The target is an HPF/RaiA family ribosome-associated protein from Gammaproteobacteria.

Target sequence: MHIEINAADGVERSAALDDHIRERLERVERHHGNRLTQIIVHLKDTNARKGGVDKLCGMEARPTGLDPISVHAVDTDIYLAVRDASEKLDRAIEHRLGRQAAGQ

Starting binder sequence: MLAEIAEFFENGGYVRDPELGRRYTREFLRAMKSGEVEESPDVDADSVQGAFFFFNVWLSDEEKERLLREAGMSFDEFARRVREFLERAARQ

Predicted structure:
Amino acid sequence: MHIEINAADGVERSAALDDHIRERLERVERHHGNRLTQIIVHLKDTNARKGGVDKLCGMEARPTGLDPISVHAVDTDIYLAVRDASEKLDRAIEHRLGRQAAGQ
Amino acid sequence: MLAEIAEFFENGGYVRDPELGRRYTREFLRAMKSGEVEESPDVDADSVQGAFFFFNVWLSDEEKERLLREAGMSFDEFARRVREFLERAARQ
């Protein structure tokens, strides 16, 4: 399973942030990695100069042969946004792929 | 209609249909400006987060400016309303 991290302008990409993202996605990979080709992580800091600072994390999982699964989280802390998005992603994948497997 | 828009954004429907995402963003911003989003039982935190994500990540700067102008909002006002919605939802 390949992880692609897209950080837009305004998000400082660091080794610590990369490690955090990969660590949060280890559970997703353990649970679902054999059914996914890719996870795309989108990070953005909205409007930092205009008095509101909101960190966006979107995650898109790409299951083999199925439509993408997308989840989103917003927080003032990018680490919390990543955590929340990864937890949503794990549940969303289980719901989608668990229903497919339940066709027994 | 707002229920349909909320479900679309919550589920990332714009990945399959980004043009519908643009039309729904226009209606979402109008509804937010009028206060309808904040009072709707069909809109939750996940829907608002999805709409805000699509707006910021999938739209060009020109599209963002046009849609905000049409809704009569600045980006700062839009972002503030989103934050207030999410804070209120967390208290419920």
């Amino acid at each position: 399973m390949h992880i692609e991290i897209n950080a837009a302008d305004g998000v400082e990409r660091s080794a610590a942030l990369d490690d955090h993202i990969r660590e949060r996605l280890e559970r997703v990979e353990r649970h679902h990695g054999n059914r996914l080709t890719q996870i795309i992580v989108h990070l953005k800091d909205t409007n930092a100069r205009k008095g509101g600072v909101d960190k966006l994390c979107g995650m898109e999982a790409r299951p083999t042969g199925l439509d993408p699964i997308s989840v989103h989280a917003v927080d003032t802390d990018i680490y919390l946004a990543v955590r929340d998005a990864s937890e949503k992603l794990d549940r969303a994948i289980e719901h989608r792929l668990g229903r497919q497997a339940a066709g027994q | 209609m707002l229920a349909e828009i909320a479900e679309f954004f919550e589920n990332g429907g714009y990945v399959r249909d980004p043009e519908l995402g643009r039309r729904y963003t226009r209606e979402f911003l109008r509804a937010m400006k009028s206060g309808e989003v904040e009072e709707s039982p069909d809109v939750d935190a996940d829907s608002v987060q999805g709409a805000f994500f699509f707006f910021n990540v999938w739209l060009s700067d020109e599209e963002k400016e046009r849609l905000l102008r049409e809704a009569g909002m600045s980006f700062d006002e839009f972002a503030r309303r989103v934050r207030e919605f999410l804070e209120r939802a967390a208290r419920q």

Nothing here is measured in a laboratory: the structures and the effect of each mutation are computed predictions.

The first trial makes V57A in helix 3 of the starting binder, where the valine packs against K44 on a strand of the target. In terms of predicted binding, V57A is neither a gain nor a loss relative to the baseline, the best design so far. The alanine makes no lasting contact with the target, which suggests that the valine's contact contributes little in this design. The baseline keeps V57.

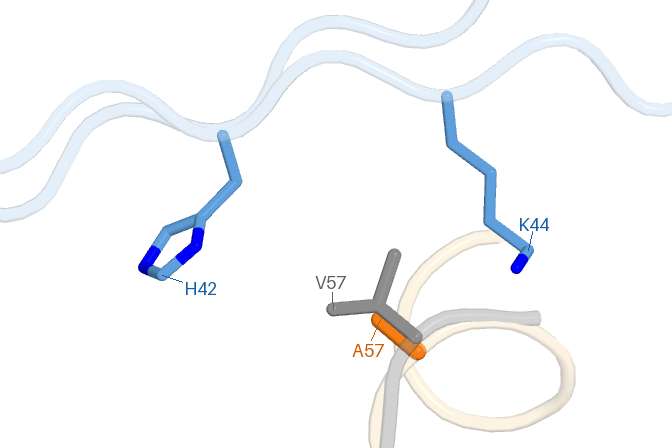
V57A beside target H42 and K44, with the old side chain in gray, the new one in orange and the target's residues in blue. Dashes in these pictures mark polar contacts in a single prediction; the text goes by what most predictions agree on, which may be fewer bonds.

Trial 2 makes F9W in helix 1, where the phenylalanine only grazes target H72. The mutation is predicted to be binding-neutral. Tryptophan grazes H72 in the same way, so the larger ring apparently finds no additional surface to cover. F9 stays.

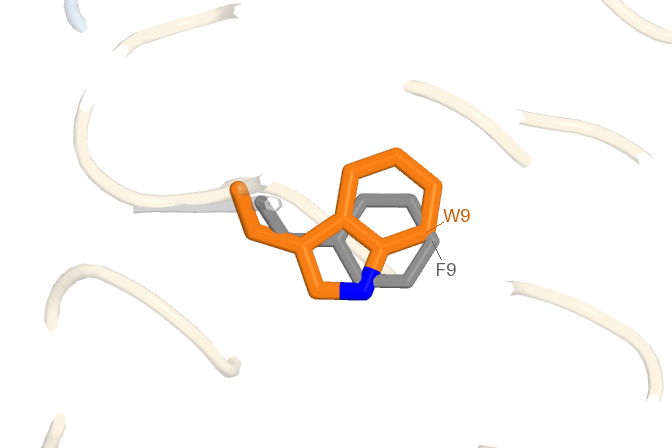
F9W, with no target residue near enough to be drawn.

Trial 3 combines V15A+F75I+R83I. The binder's loop residue V15 rests on target P68, while in helix 5, F75 packs against target T46 and R83 brushes target G52 and V53. The modelled grip of this variant on the target loosens, and no reliable bound arrangement emerges. Smaller side chains at 15 and 75 may give up useful packing, but the three effects cannot be separated. None of the mutations is kept.

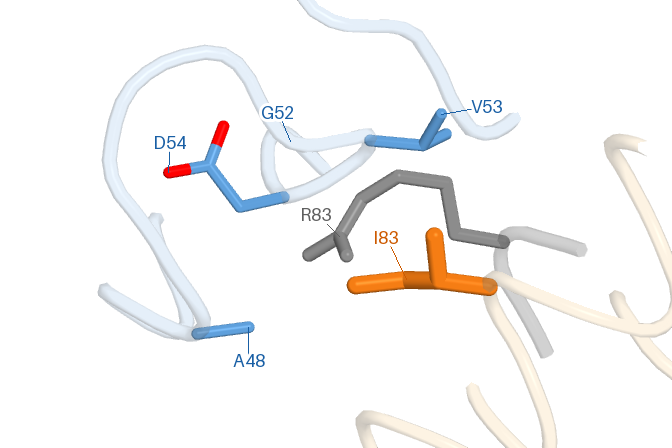
R83I with target A48, G52, V53 and D54.

Trial 4 makes N11D+F53I+D76S. N11, in helix 1, lies at the edge of contact with target S70, and D76, in helix 5, leans on target K50. F53, in helix 3, covers target strand residues H42, C57, G58 and H72. Per the model, the combination probably impairs recognition of the target severely, and the binder cannot be placed with confidence. Losing the ring at 53 is a plausible cause, since target G58 has no side chain and leaves a flat patch that isoleucine may cover poorly. The other two mutations could also contribute, and all three are discarded.

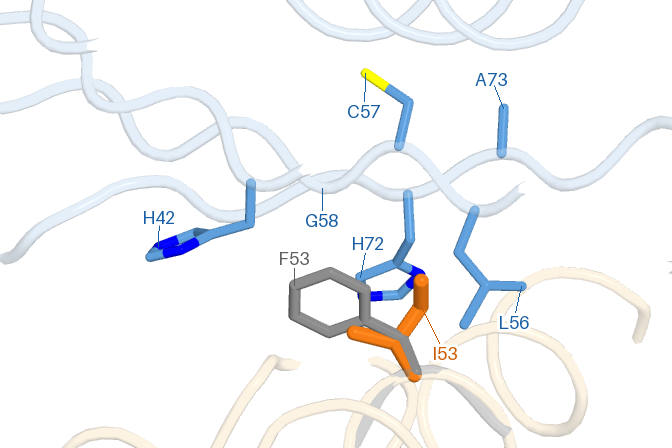
F53I with target H42, L56, C57, G58, H72 and A73.

Trial 5 makes F53W alone, replacing the ring that lies over target H42, C57, G58 and H72. For predicted binding, this is a step backward from the baseline. The complex is too uncertain for new contacts to be read. Because only one residue changes, aromatic character alone is evidently not enough here, and the double ring of tryptophan may be too bulky for the space between the target's histidines. F53 remains.

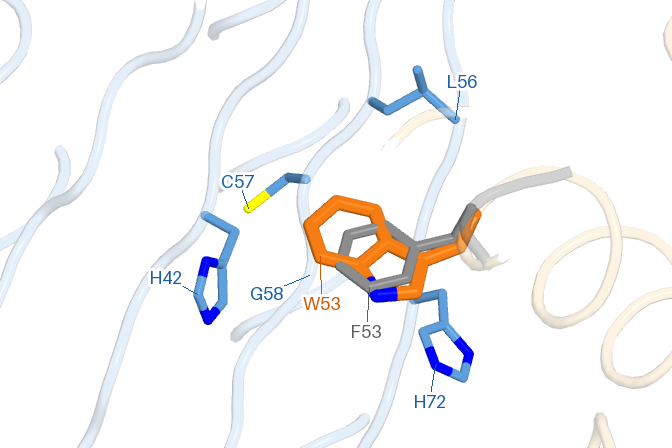
F53W with target H42, L56, C57, G58 and H72.

Trial 6 makes D76E, lengthening the acidic side chain that packs against target K50. The computed result is binding-neutral. The glutamate keeps the negative charge but has no persistent partner on the target, so the contact with K50 seems dispensable. The baseline is unchanged.

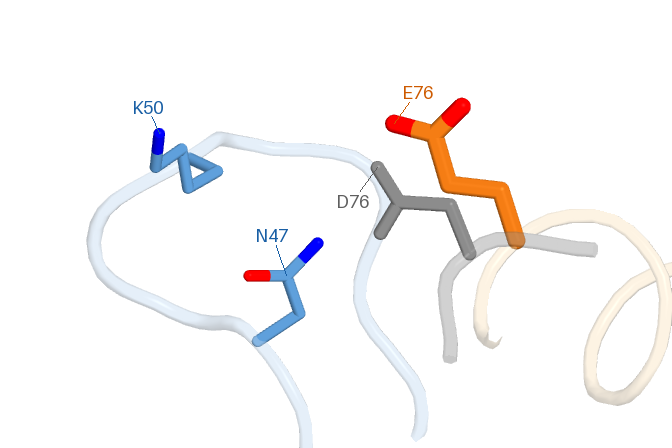
D76E with target N47 and K50.

Trial 7 makes F52Y+F53Y+D76E. In helix 3, F52 packs against target T46 and L56, and F53 against target H42, C57, G58 and H72, while D76 again meets target K50. The predicted grip on the target tightens. Y52 retains L56 but leaves T46, Y53 exchanges H42 for L56 while keeping its other partners, and E76 has no steady contact. Elsewhere, binder D46 and G50 gain backbone hydrogen bonds with target H72, and binder V15 reaches target S70, although binder Y14 stops packing on H72.

Since D76E alone has little effect, the tyrosines are the likelier source of the gain, though neither is tested separately. Tyrosine preserves the flat six-membered ring and adds a hydroxyl, which may seat helix 3 better on this partly polar surface. All three mutations enter the baseline.

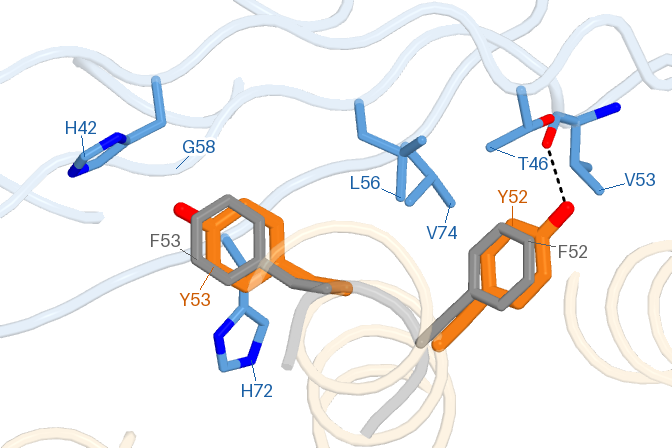
F53Y and F52Y with target H42, T46, V53, L56, G58, H72 and V74.

Trial 8 makes Y52Q+V57L+F75H. In the baseline, Y52 packs on target L56, V57 on target H42 and K44, and F75 on target T46. Per the model, these mutations probably impair recognition greatly, leaving no trustworthy picture of the complex. Glutamine removes a ring from the nonpolar L56, leucine may crowd its neighbours, and histidine is more polar than the phenylalanine it replaces. Any of these could be responsible, and the set is dropped.

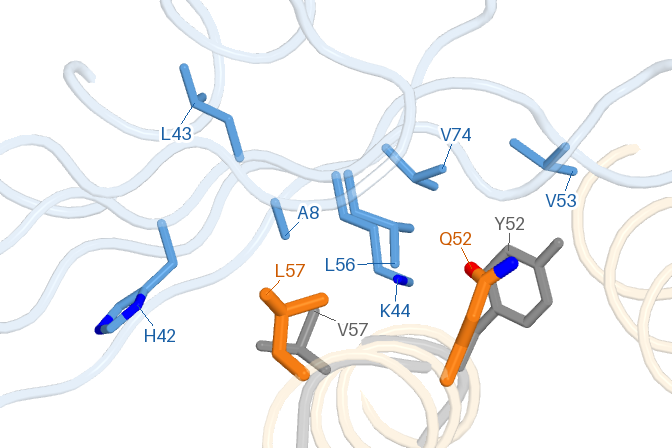
Y52Q and V57L with target A8, H42, L43, K44, V53, L56 and V74.

Trial 9 makes F9N+E10Y+R16H. F9 and E10, in helix 1, make only glancing contact with target H72, while the loop residue R16 packs against target D67 and forms a salt bridge with it. In terms of predicted binding, the variant falls behind the baseline. N9 and Y10 still only skim H72. H16 packs on target D67 and P68 but forms no salt bridge, as expected of a shorter, mostly uncharged side chain. Binder V15 also loses target S70, and binder Y53 loses target L56. The setback may reflect these losses together or a disturbance of helix 1. The baseline stands.

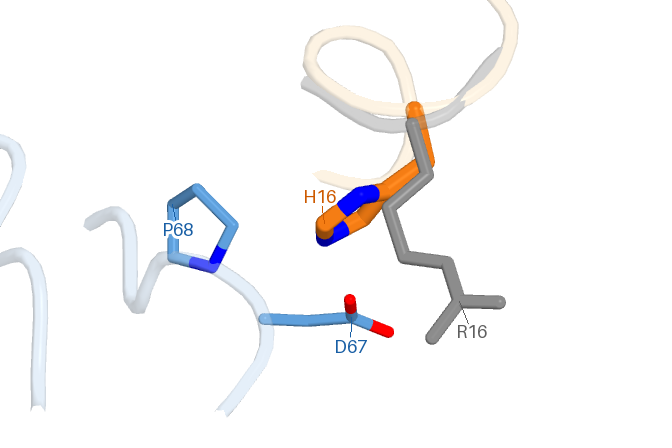
R16H with target D67 and P68.

Trial 10 makes V15S+E19A. V15 packs against target E60, P68 and S70, whereas E19, in helix 2, has no regular contact with the target. The pair is a predicted gain for binding. S15 forms a hydrogen bond to target S70, and A19 stays out of the interface. Binder Y14 now packs on target S70 and H72, and binder F9 gains a backbone hydrogen bond with H72. Meanwhile, binder Y53 loses target L56, and binder R16 loses its salt bridge with target D67, which therefore seems not to be essential.

A small hydroxyl-bearing residue may suit this polar part of the strand and let the loop settle closer, although an indirect effect of E19A cannot be excluded. Both mutations are carried forward.

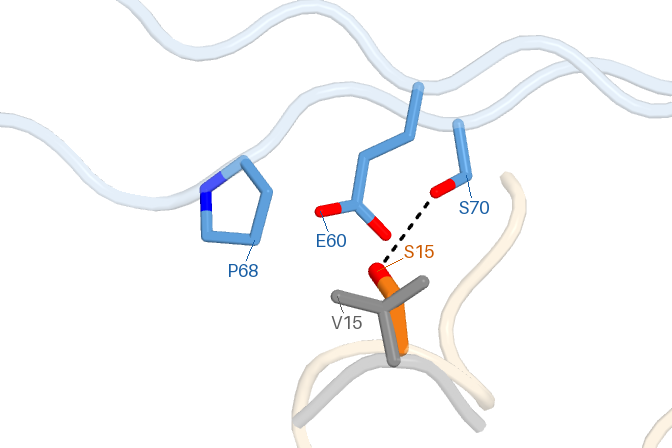
V15S with target E60, P68 and S70.

Trial 11 makes Y53K+V57E+R83L. Y53 lies on target C57, G58 and H72, V57 on target K44, and R83 on target V53. The modelled grip loosens sharply, and the binder finds no well-defined position. Glutamate could in principle pair with target K44, but any such benefit fails to rescue the variant. A flexible, charged lysine is probably a poor substitute for the ring at 53, though it is not tested alone. The mutations are set aside.

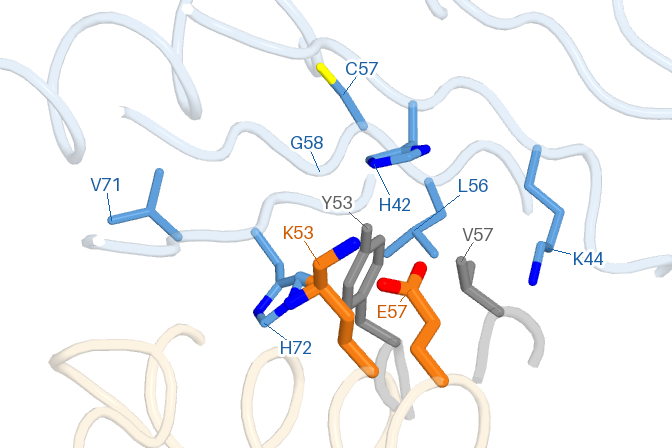
Y53K and V57E with target H42, K44, L56, C57, G58, V71 and H72.

Trial 12 makes Y14H+Y53Q. The loop residue Y14 packs on target S70 and H72 and hydrogen-bonds to H72, while Y53 covers target C57, G58 and H72. Per the model, the pair probably does serious harm to recognition, and no dependable complex is obtained. Both mutations remove a tyrosine from beside H72, so the packing around that histidine may fail on two sides at once. Their separate shares are unknown, and both tyrosines stay.

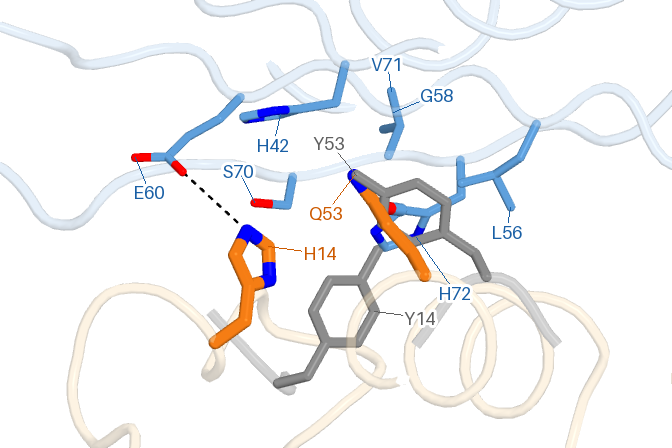
Y53Q and Y14H with target H42, L56, G58, E60, S70, V71 and H72.

Trial 13 makes Q49I in helix 3, where the glutamine packs on target V74 and hydrogen-bonds to target K88. In terms of predicted binding, Q49I is a large improvement over the baseline. Isoleucine gives up the hydrogen bond and packs along target H72, A73 and V74. Binder Y52 shifts from target V74 to T46, and binder Y53 regains target H42 and L56. The compact, branched hydrocarbon appears to fit this stretch of strand closely and to help the neighbouring rings settle, outweighing the lost polar contact. I49 joins the baseline.

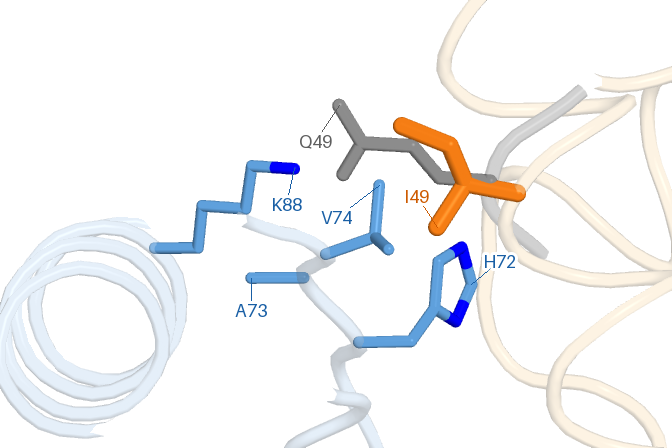
Q49I with target H72, A73, V74 and K88.

Trial 14 makes F9A+I49Q+V57R. F9 has a backbone hydrogen bond with target H72, I49 packs along target H72, A73 and V74, and V57 touches target H42 and K44. The combination is a heavy predicted loss for binding, with no convincing placement on the target. Restoring glutamine at 49 undoes the previous gain and probably explains part of the decline. Arginine at 57 would also put a positive charge near target K44, and alanine at 9 may weaken the binder's own packing. None is retained.

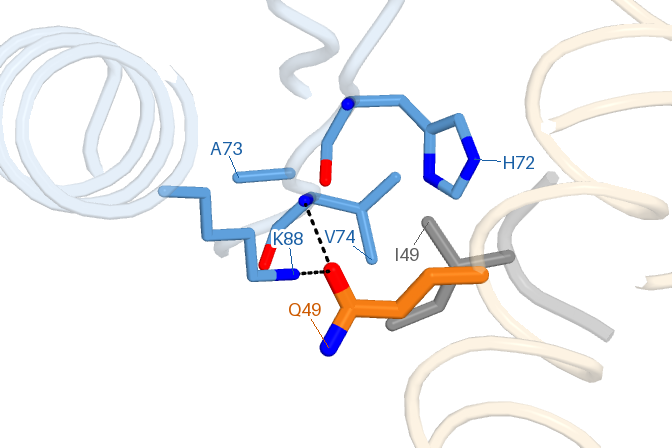
I49Q with target H72, A73, V74 and K88.

Trial 15 makes Y52H+K64A. Y52 now packs on target T46, V53 and L56, with hydrogen bonds to T46 and the backbone of V53. K64, in helix 4, sits near the like charge of target K44. The variant's computed grip on the target loosens. H52 keeps only the contact with L56, and A64 has no stable target contact. Removing a repulsion would ordinarily help, so the likelier cause is that histidine cannot match the reach of tyrosine, although the two mutations are not separated. The baseline keeps Y52 and K64.

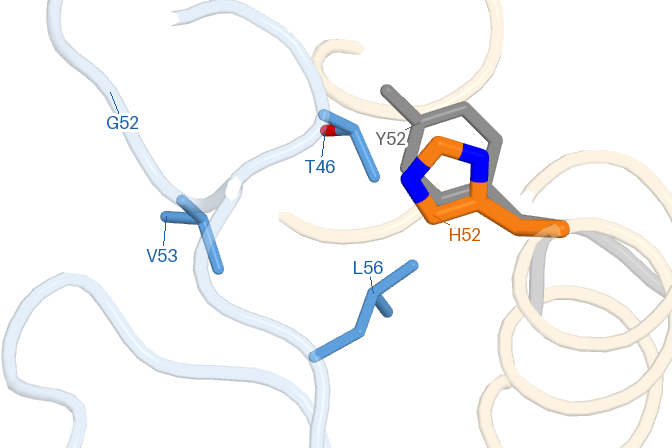
Y52H with target T46, G52, V53 and L56.

Trial 16 makes I49L, exchanging the isoleucine on target H72, A73 and V74 for its isomer. Per the model, I49L probably impairs recognition of the target by a wide margin. Leucine touches the same residues, but binder F9 loses its backbone hydrogen bond with target H72, and binder Y53 loses target C57. These changes hardly account for so large an effect. Leucine branches one carbon farther from the backbone, and that difference in shape may shift how helix 3 sits. I49 is kept.

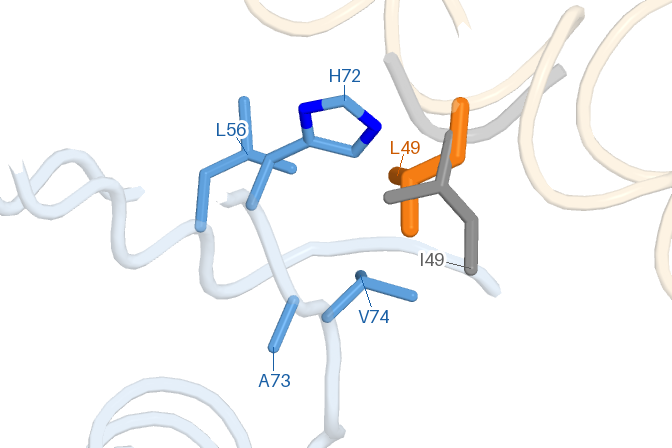
I49L with target L56, H72, A73 and V74.

The best design overall is the baseline established in trial 13. It carries V15S+E19A+Q49I+F52Y+F53Y+D76E, has a confidently modelled interface, and is predicted to bind far better than the starting design.

Final binder sequence: MLAEIAEFFENGGYSRDPALGRRYTREFLRAMKSGEVEESPDVDADSVIGAYYFFNVWLSDEEKERLLREAGMSFEEFARRVREFLERAARQ

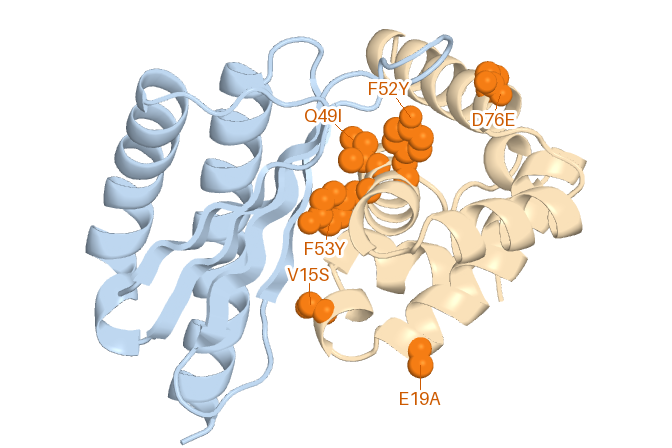
The whole final complex, with the target in pale blue, the binder in pale orange and the side chains that differ from the start as orange spheres.

The predictions favor a binder that lays helix 3 across the target's strands and surrounds target H72. Binder position 49 is best served by isoleucine against target H72, A73 and V74, and neither glutamine nor leucine matches it. Position 53 favors a single aromatic ring over target C57 and G58, with tyrosine in the best design. Tyrosine also suits position 52, where it combines packing on target L56 with hydrogen bonds to target T46 and V53. In the binder's loop, the favored pair is Y14 against target H72 and a small polar S15 bonded to target S70. Binder D46, paired with target K88, and binder N56, against target K44, T46 and L56, complete the interface but are never varied.

The clearest choices to avoid are leucine at 49 and tryptophan at 53, each of which lowers predicted binding on its own. Variants with a nonaromatic residue at 53, glutamine or histidine at 52, or a larger or charged residue at 57 also fare poorly, though always alongside other mutations. Tryptophan at 9, alanine at 57 and glutamate at 76 make little difference when tried singly in the starting design. Overall, the predictions favor side chains whose shape closely fits the strand surface, and added bulk or hydrophobicity alone does not supply that fit.